The binder covered a largely aromatic surface on a CDI immunity protein domain-containing protein from Pseudomonas. Tryptophans and phenylalanines from the target's helices formed its middle, with acidic side chains and exposed backbone around them.

Target sequence: MKWGKLPGDDRDLLFWVLWFAIQCYSDVSLEKLLKRFFTHGSGLLGDPGWEFEFLRNEVGYESYDFSADVDFSGIEPAHMNYSAEIVREALKDSLLALADKEPTKADEVAGLIIKYGL

Starting minibinder, 91 residues: SNHKRISVSVLFTIVARVAKERGPGPVDRDEALRQVREAFRKSGVSDADIEAYVDIGVDALNKYRGRLDDPDVRRKAFVELVLRTREFQRQ

Folding the sequences together gives this model.
Amino acid sequence: MKWGKLPGDDRDLLFWVLWFAIQCYSDVSLEKLLKRFFTHGSGLLGDPGWEFEFLRNEVGYESYDFSADVDFSGIEPAHMNYSAEIVREALKDSLLALADKEPTKADEVAGLIIKYGL
Amino acid sequence: SNHKRISVSVLFTIVARVAKERGPGPVDRDEALRQVREAFRKSGVSDADIEAYVDIGVDALNKYRGRLDDPDVRRKAFVELVLRTREFQRQ
């Protein structure tokens, strides 16, 4: 995903939250942020009211709940569940966009893509 | 970052509210500054940094004055404020 651009489809909420989690706060430890995407039952929330949670249902199906405050995002619905496949593809795209924007992070991003199998 | 972080949502909420009270007129900087100082009085953010954040907020929202009731415009204004405060924090 590119910085500041929304796809214009049902992934707008996903891009909005990833923008804050990955793109806006990349000077925090990226590995610490990524552990939240891959630790079952884990999640993250931040200003302005964006949040995600990694879920596994009773049969082992993995998905993510995403939410954000519509007063800041302008995105409805304010809550979506996404498949792990969709989230992880978007997460990889966001990490690659960060590496392109901040070349000093490129080696870290490449290592994390390998570590988490993205 | 050499500048302490603040809640961008609180900054936006205050400055946007002050801007809305002015309608199409310029944002009232002194009122925005008074309200932001009060909101962050216990934050540990320096007075100089508070003033800088207010100036960033006022400059960003002046571009959109009179149009902040449109959700698409409001989102664009907030995105601009986020980007500009991050730039300040990285100086």

Binder helix 4 lay against target W16, W19 and F20, while helix 1 and the preceding loop met target D47, P48, F72 and D27. All structures and binding outcomes here are predictions, with no measurements behind them.

## Trial 1: S9Y

Predicted affinity fell sharply with S9Y. In helix 1, the binder's serine had hydrogen-bonded to target D47 through both backbone and side chain, and rested against target P48 and F72. The tyrosine variant could not be placed reliably, which suggests too little room for a ring there.

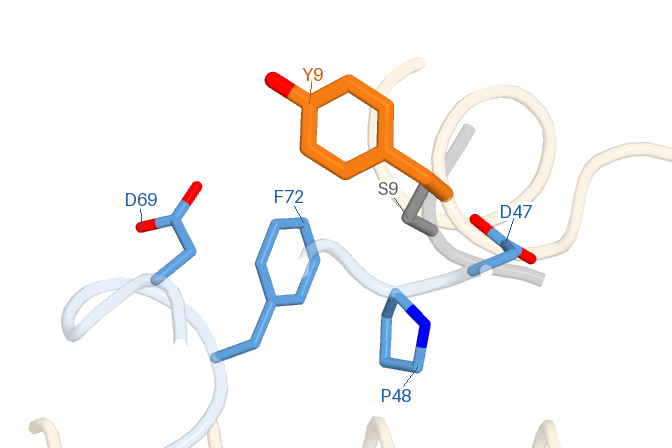
S9Y is shown with the old side chain in gray, the new one in orange, and target D47, P48, D69 and F72 in blue. Dashes in these pictures mark polar contacts in a single prediction; some don't hold up in repeat predictions, and the text doesn't count them.

## Trial 2: R75S

R75S ranked far lower than the start. This helix 4 arginine had lain against target W16 and S73 and hydrogen-bonded to the backbone of the latter. Serine is probably too short for either role, and the model found no dependable binding mode.

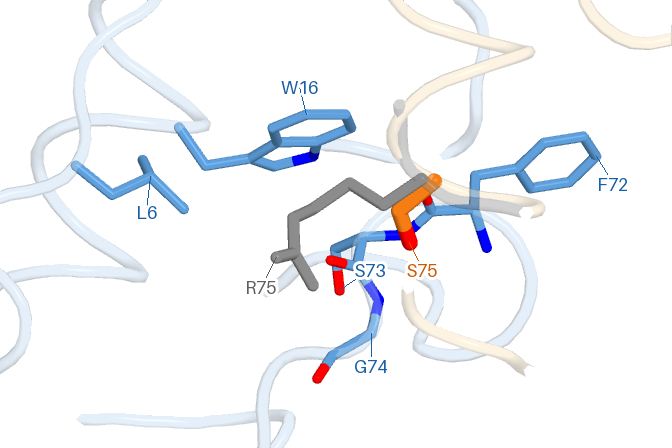
R75S is overlaid on the earlier pose, near target L6, W16 and S73.

## Trial 3: S9I

The S9I variant underperformed badly in silico. Isoleucine lacks the hydroxyl that had bonded to target D47, and its branched side chain may have crowded target P48 and F72. With the complex left uncertain, crowding remained an inference.

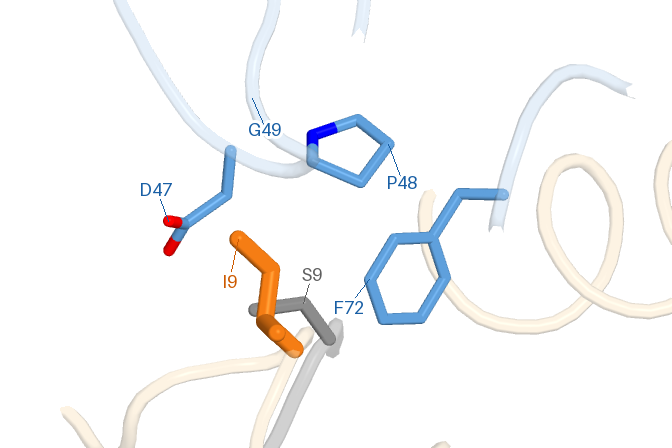
S9I appears beside target D47, P48, G49 and F72.

## Trial 4: S7R

S7R left predicted affinity about level, and the start was retained. The serine in this binder loop had hydrogen-bonded to target D47, whereas arginine only grazed it. Placing a positive charge near an aspartate did not produce a salt bridge.

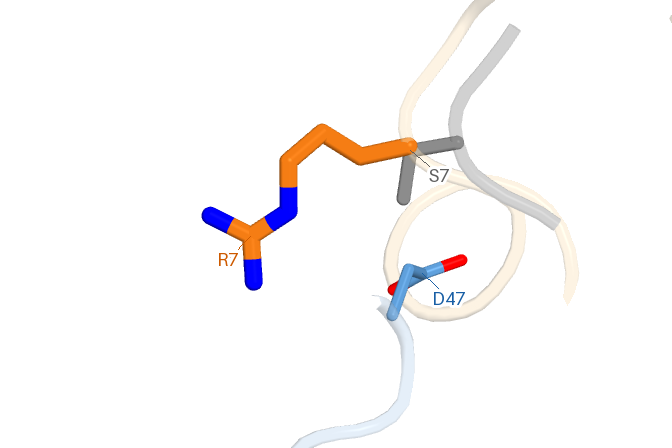
S7R is drawn with target D47.

## Trial 5: V79F

By the model, V79F made binding much less likely. The helix 4 valine had nestled against target W16 and W19. Aromatic rings often pair well, but this variant had no trustworthy placement, perhaps because phenylalanine was too bulky for the space.

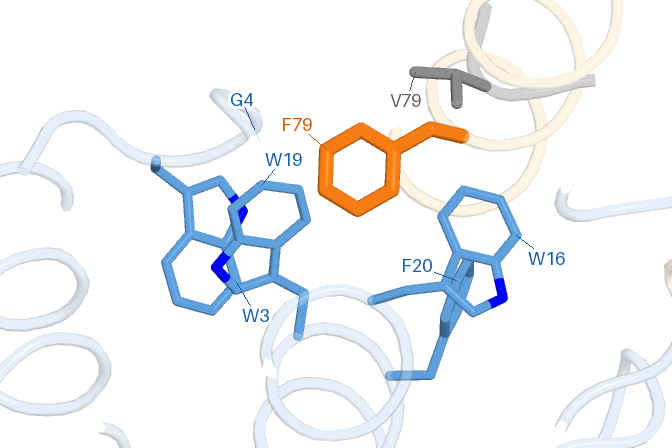
V79F is shown among target W3, W16, W19 and F20.

## Trial 6: R90K

R90K ranked about even with the start and was not kept. Lysine preserved the salt bridge from helix 4 to target E102, so either positive side chain seemed to serve.

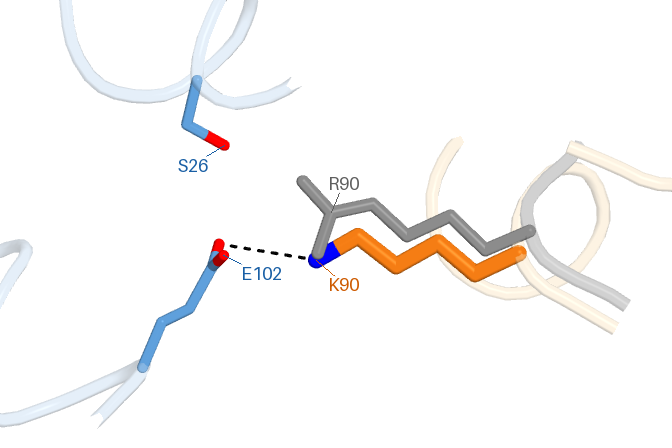
R90K appears with target S26 and E102.

## Trial 7: S7H

Predicted affinity hardly moved with S7H, and the start remained the best design so far. Histidine gave up the hydrogen bond to target D47 and scarcely reached that residue. In this background, the bond appeared dispensable.

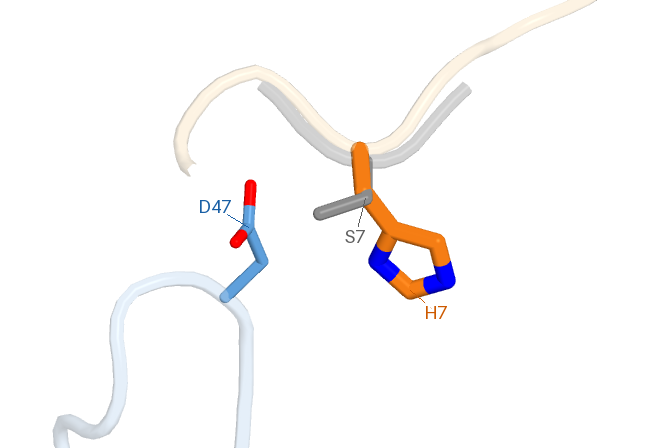
S7H is shown next to target D47.

## Trial 8: R75M

R75M was expected to reduce affinity and was set aside. Methionine offers a long, nonpolar chain that might lie on target W16, but it cannot donate arginine's hydrogen bond to the backbone of target S73. The loss was milder than with serine, hinting that both reach and a polar tip mattered, although neither variant was modelled with confidence.

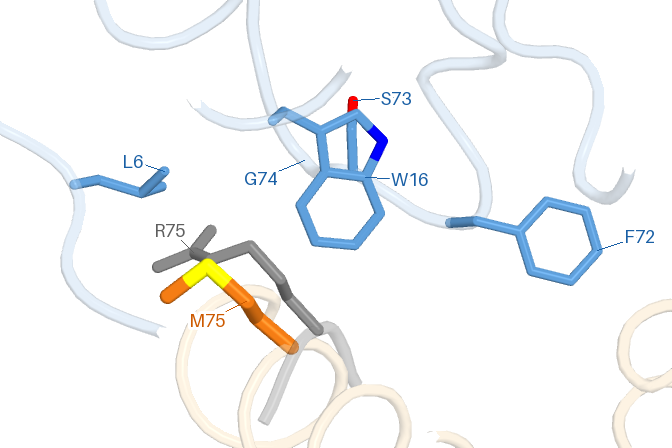
R75M is superimposed on the earlier pose, beside target L6, W16 and S73.

## Trial 9: S9G

Predicted affinity rose with S9G, and this variant became the best design so far. Glycine kept the backbone hydrogen bond to target D47 but lost the side-chain bond and the packing against target P48 and F72. Those losses do not explain a gain. Since tyrosine and isoleucine both fared poorly, one reading is that helix 1 sat best with minimal bulk here.

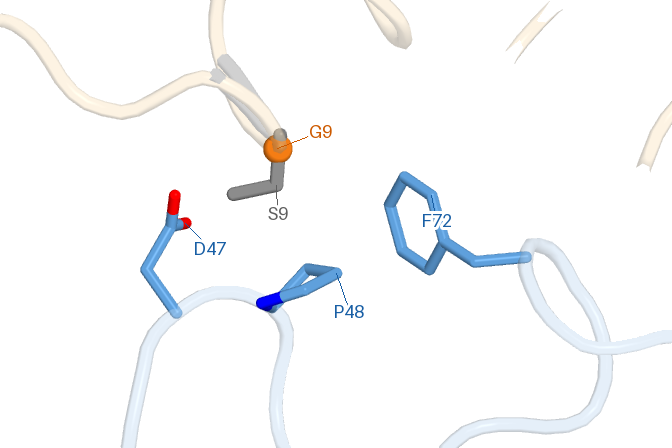
S9G is drawn with target D47, P48 and F72.

## Trial 10: S7H

On the S9G design, S7H ranked far lower and was dropped. As before, a hydrogen bond to target D47 gave way to a glancing contact, so the local change does not account for the different outcome. Possibly the hydroxyl of binder S7 mattered more once that of S9 was gone. A replacement that is neutral in one design can be costly in another.

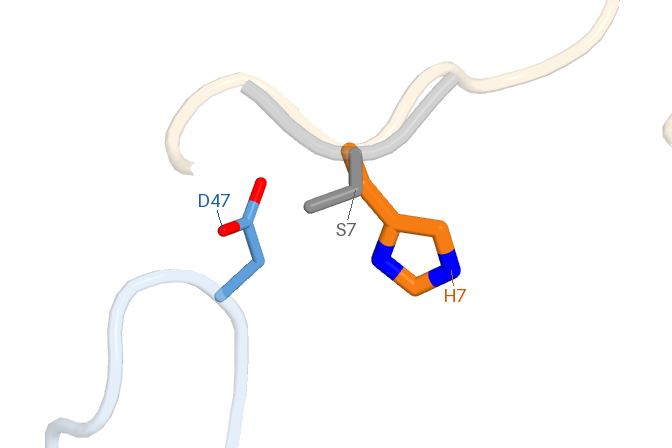
S7H appears alongside target D47.

## Trial 11: L83R

L83R was expected to reduce affinity greatly. In the S9G design, this helix 4 leucine leaned on target W19. The arginine variant gave no reliable complex, plausibly because a charged group suited this hydrophobic contact poorly.

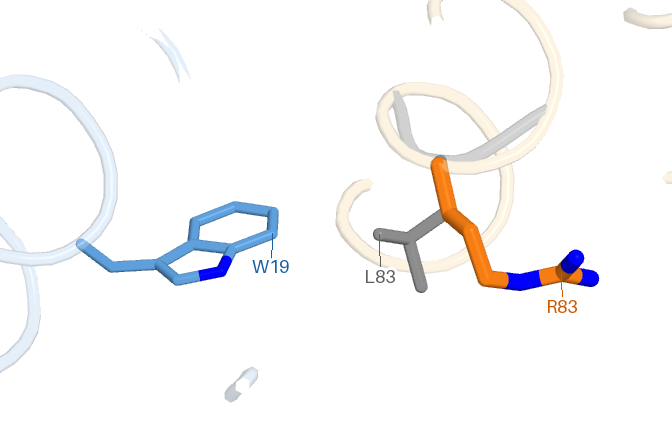
L83R is laid onto the earlier pose, with target W19.

## Trial 12: R86M

R86M outperformed the S9G design in silico and was carried forward. The helix 4 arginine had touched target C24 and formed a salt bridge with target D27. Methionine kept only the C24 contact, while binder R90 now came close to the like charge of target K101. A nonpolar side chain may suit the cysteine's surroundings, but the contacts alone leave the gain unexplained.

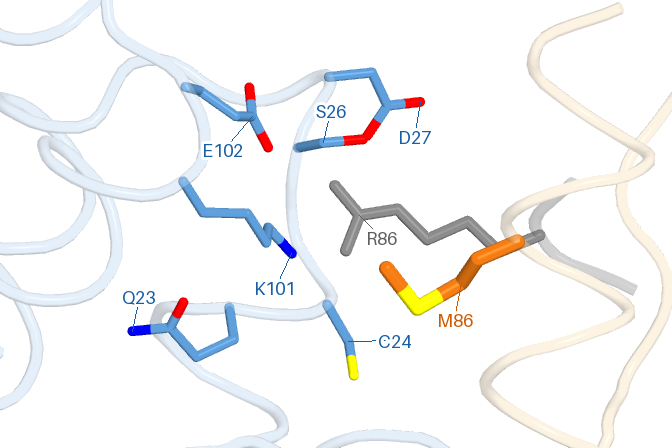
R86M is shown near target Q23, C24, D27 and K101.

## Trial 13: R90W

With R90W, predicted affinity dropped far below that of S9G+R86M. Although near target K101, the binder's arginine had still paired with target E102. Tryptophan cannot form that salt bridge, and the variant's placement was uncertain. Given the earlier tolerance of lysine, lost charge or added bulk may have been responsible.

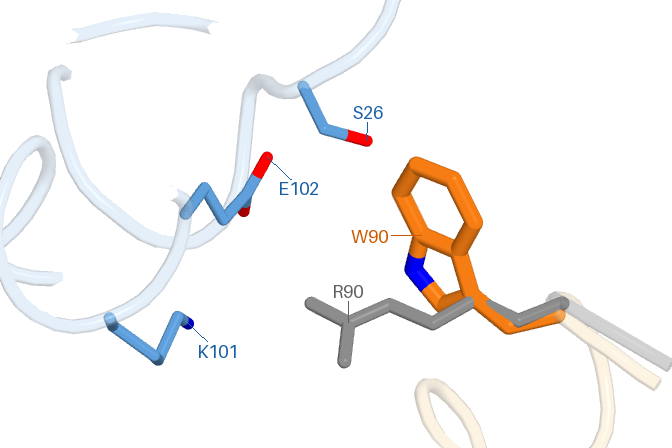
R90W is overlaid on the earlier pose, by target S26, K101 and E102.

## Trial 14: V8W

V8W ranked higher than S9G+R86M and joined the best design so far. In helix 1, valine had contributed only a backbone hydrogen bond to target D47. Tryptophan retained it and also pressed against target F20, C24 and D47, probably covering surface that valine could not reach.

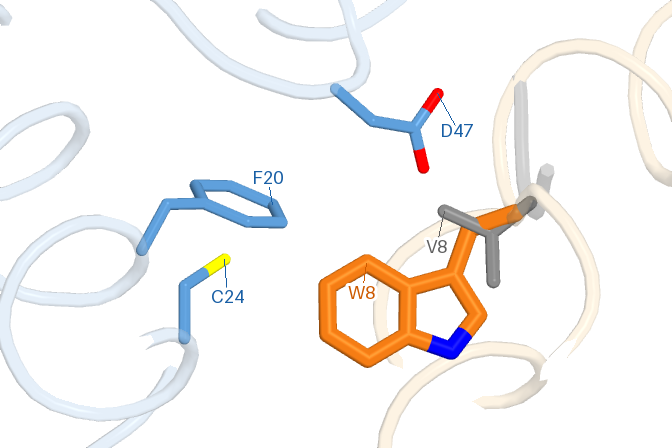
V8W is drawn with target F20, C24 and D47.

## Trial 15: F78L

F78L left the binder much less likely to bind, by the model, than V8W+S9G+R86M. From helix 4, the phenylalanine had fitted among target W16, F20, P48 and F72. Leucine is hydrophobic too, but smaller and not flat, and presumably filled this aromatic site poorly. No convincing complex emerged.

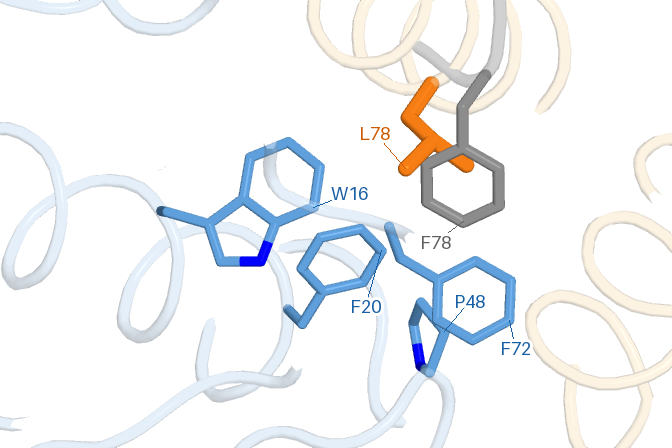
F78L appears among target W16, F20, P48 and F72.

## Trial 16: V79W

V79W underperformed the best design so far by a wide margin in silico. Tryptophan kept valine's contacts with target W16 and W19 and extended to target G4, K5 and L6. The added contacts do not explain the loss. As with phenylalanine, a large ring may have disturbed the seating of helix 4.

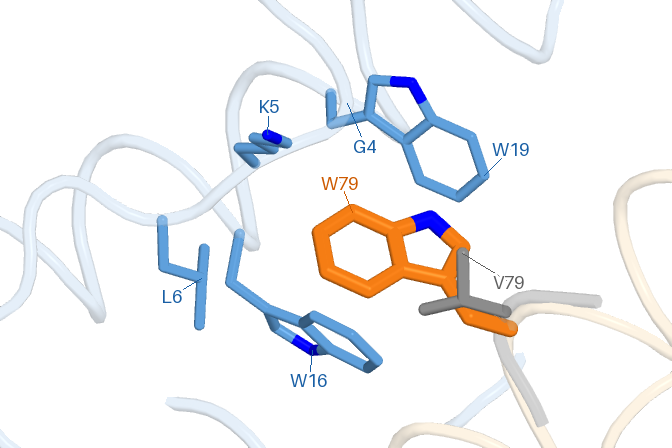
V79W is shown with target G4, K5, L6, W16 and W19.

## Trial 17: F78I

Predicted affinity fell steeply with F78I, which was not kept. The ring that had met target W16, F20, P48 and F72 was gone, and the model could not settle on a binding mode. Together with the leucine result, this suggested that hydrophobicity alone was insufficient here.

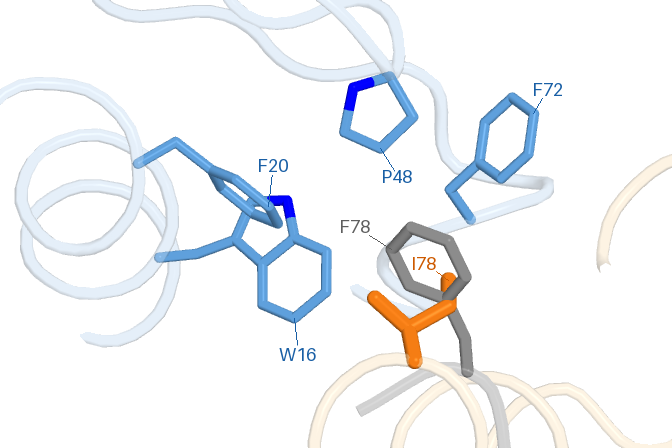
F78I is drawn beside target W16, F20, P48 and F72.

## The final design

The best design overall was V8W+S9G+R86M, which ranked far higher than the start and had a confidently predicted interface.

Final sequence: SNHKRISWGVLFTIVARVAKERGPGPVDRDEALRQVREAFRKSGVSDADIEAYVDIGVDALNKYRGRLDDPDVRRKAFVELVLRTMEFQRQ

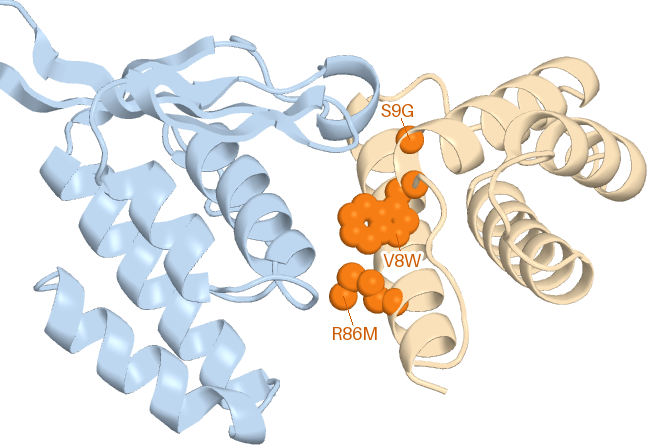
The whole final complex is shown with the target in pale blue, the binder in pale orange, and the V8W+S9G+R86M positions as orange spheres.

## What this target wants from a binder

The predictions favored a closely fitted hydrophobic face on binder helix 4: an aromatic F78 among target W16, F20, P48 and F72, a compact V79 against target W16 and W19, and a nonpolar L83 on target W19. They also favored arginine at binder position 75, combining packing with a hydrogen bond to the backbone of target S73. Binder R5, F12, R74 and V82 made contacts as well but were never varied.

Around target D47, neighboring binder positions had very different predicted preferences: serine at 7 once glycine occupied 9, a large tryptophan at 8 reaching target F20 and C24, and minimal bulk at 9. Methionine was preferred to arginine at binder position 86, though it made no clear contact in the final complex. Position 90 accepted arginine or lysine, although its salt bridge to target E102 was absent from the final model.

The predictions argued against bulky side chains at binder positions 9 and 79, leucine or isoleucine at 78, serine or methionine at 75, arginine at 83 and tryptophan at 90.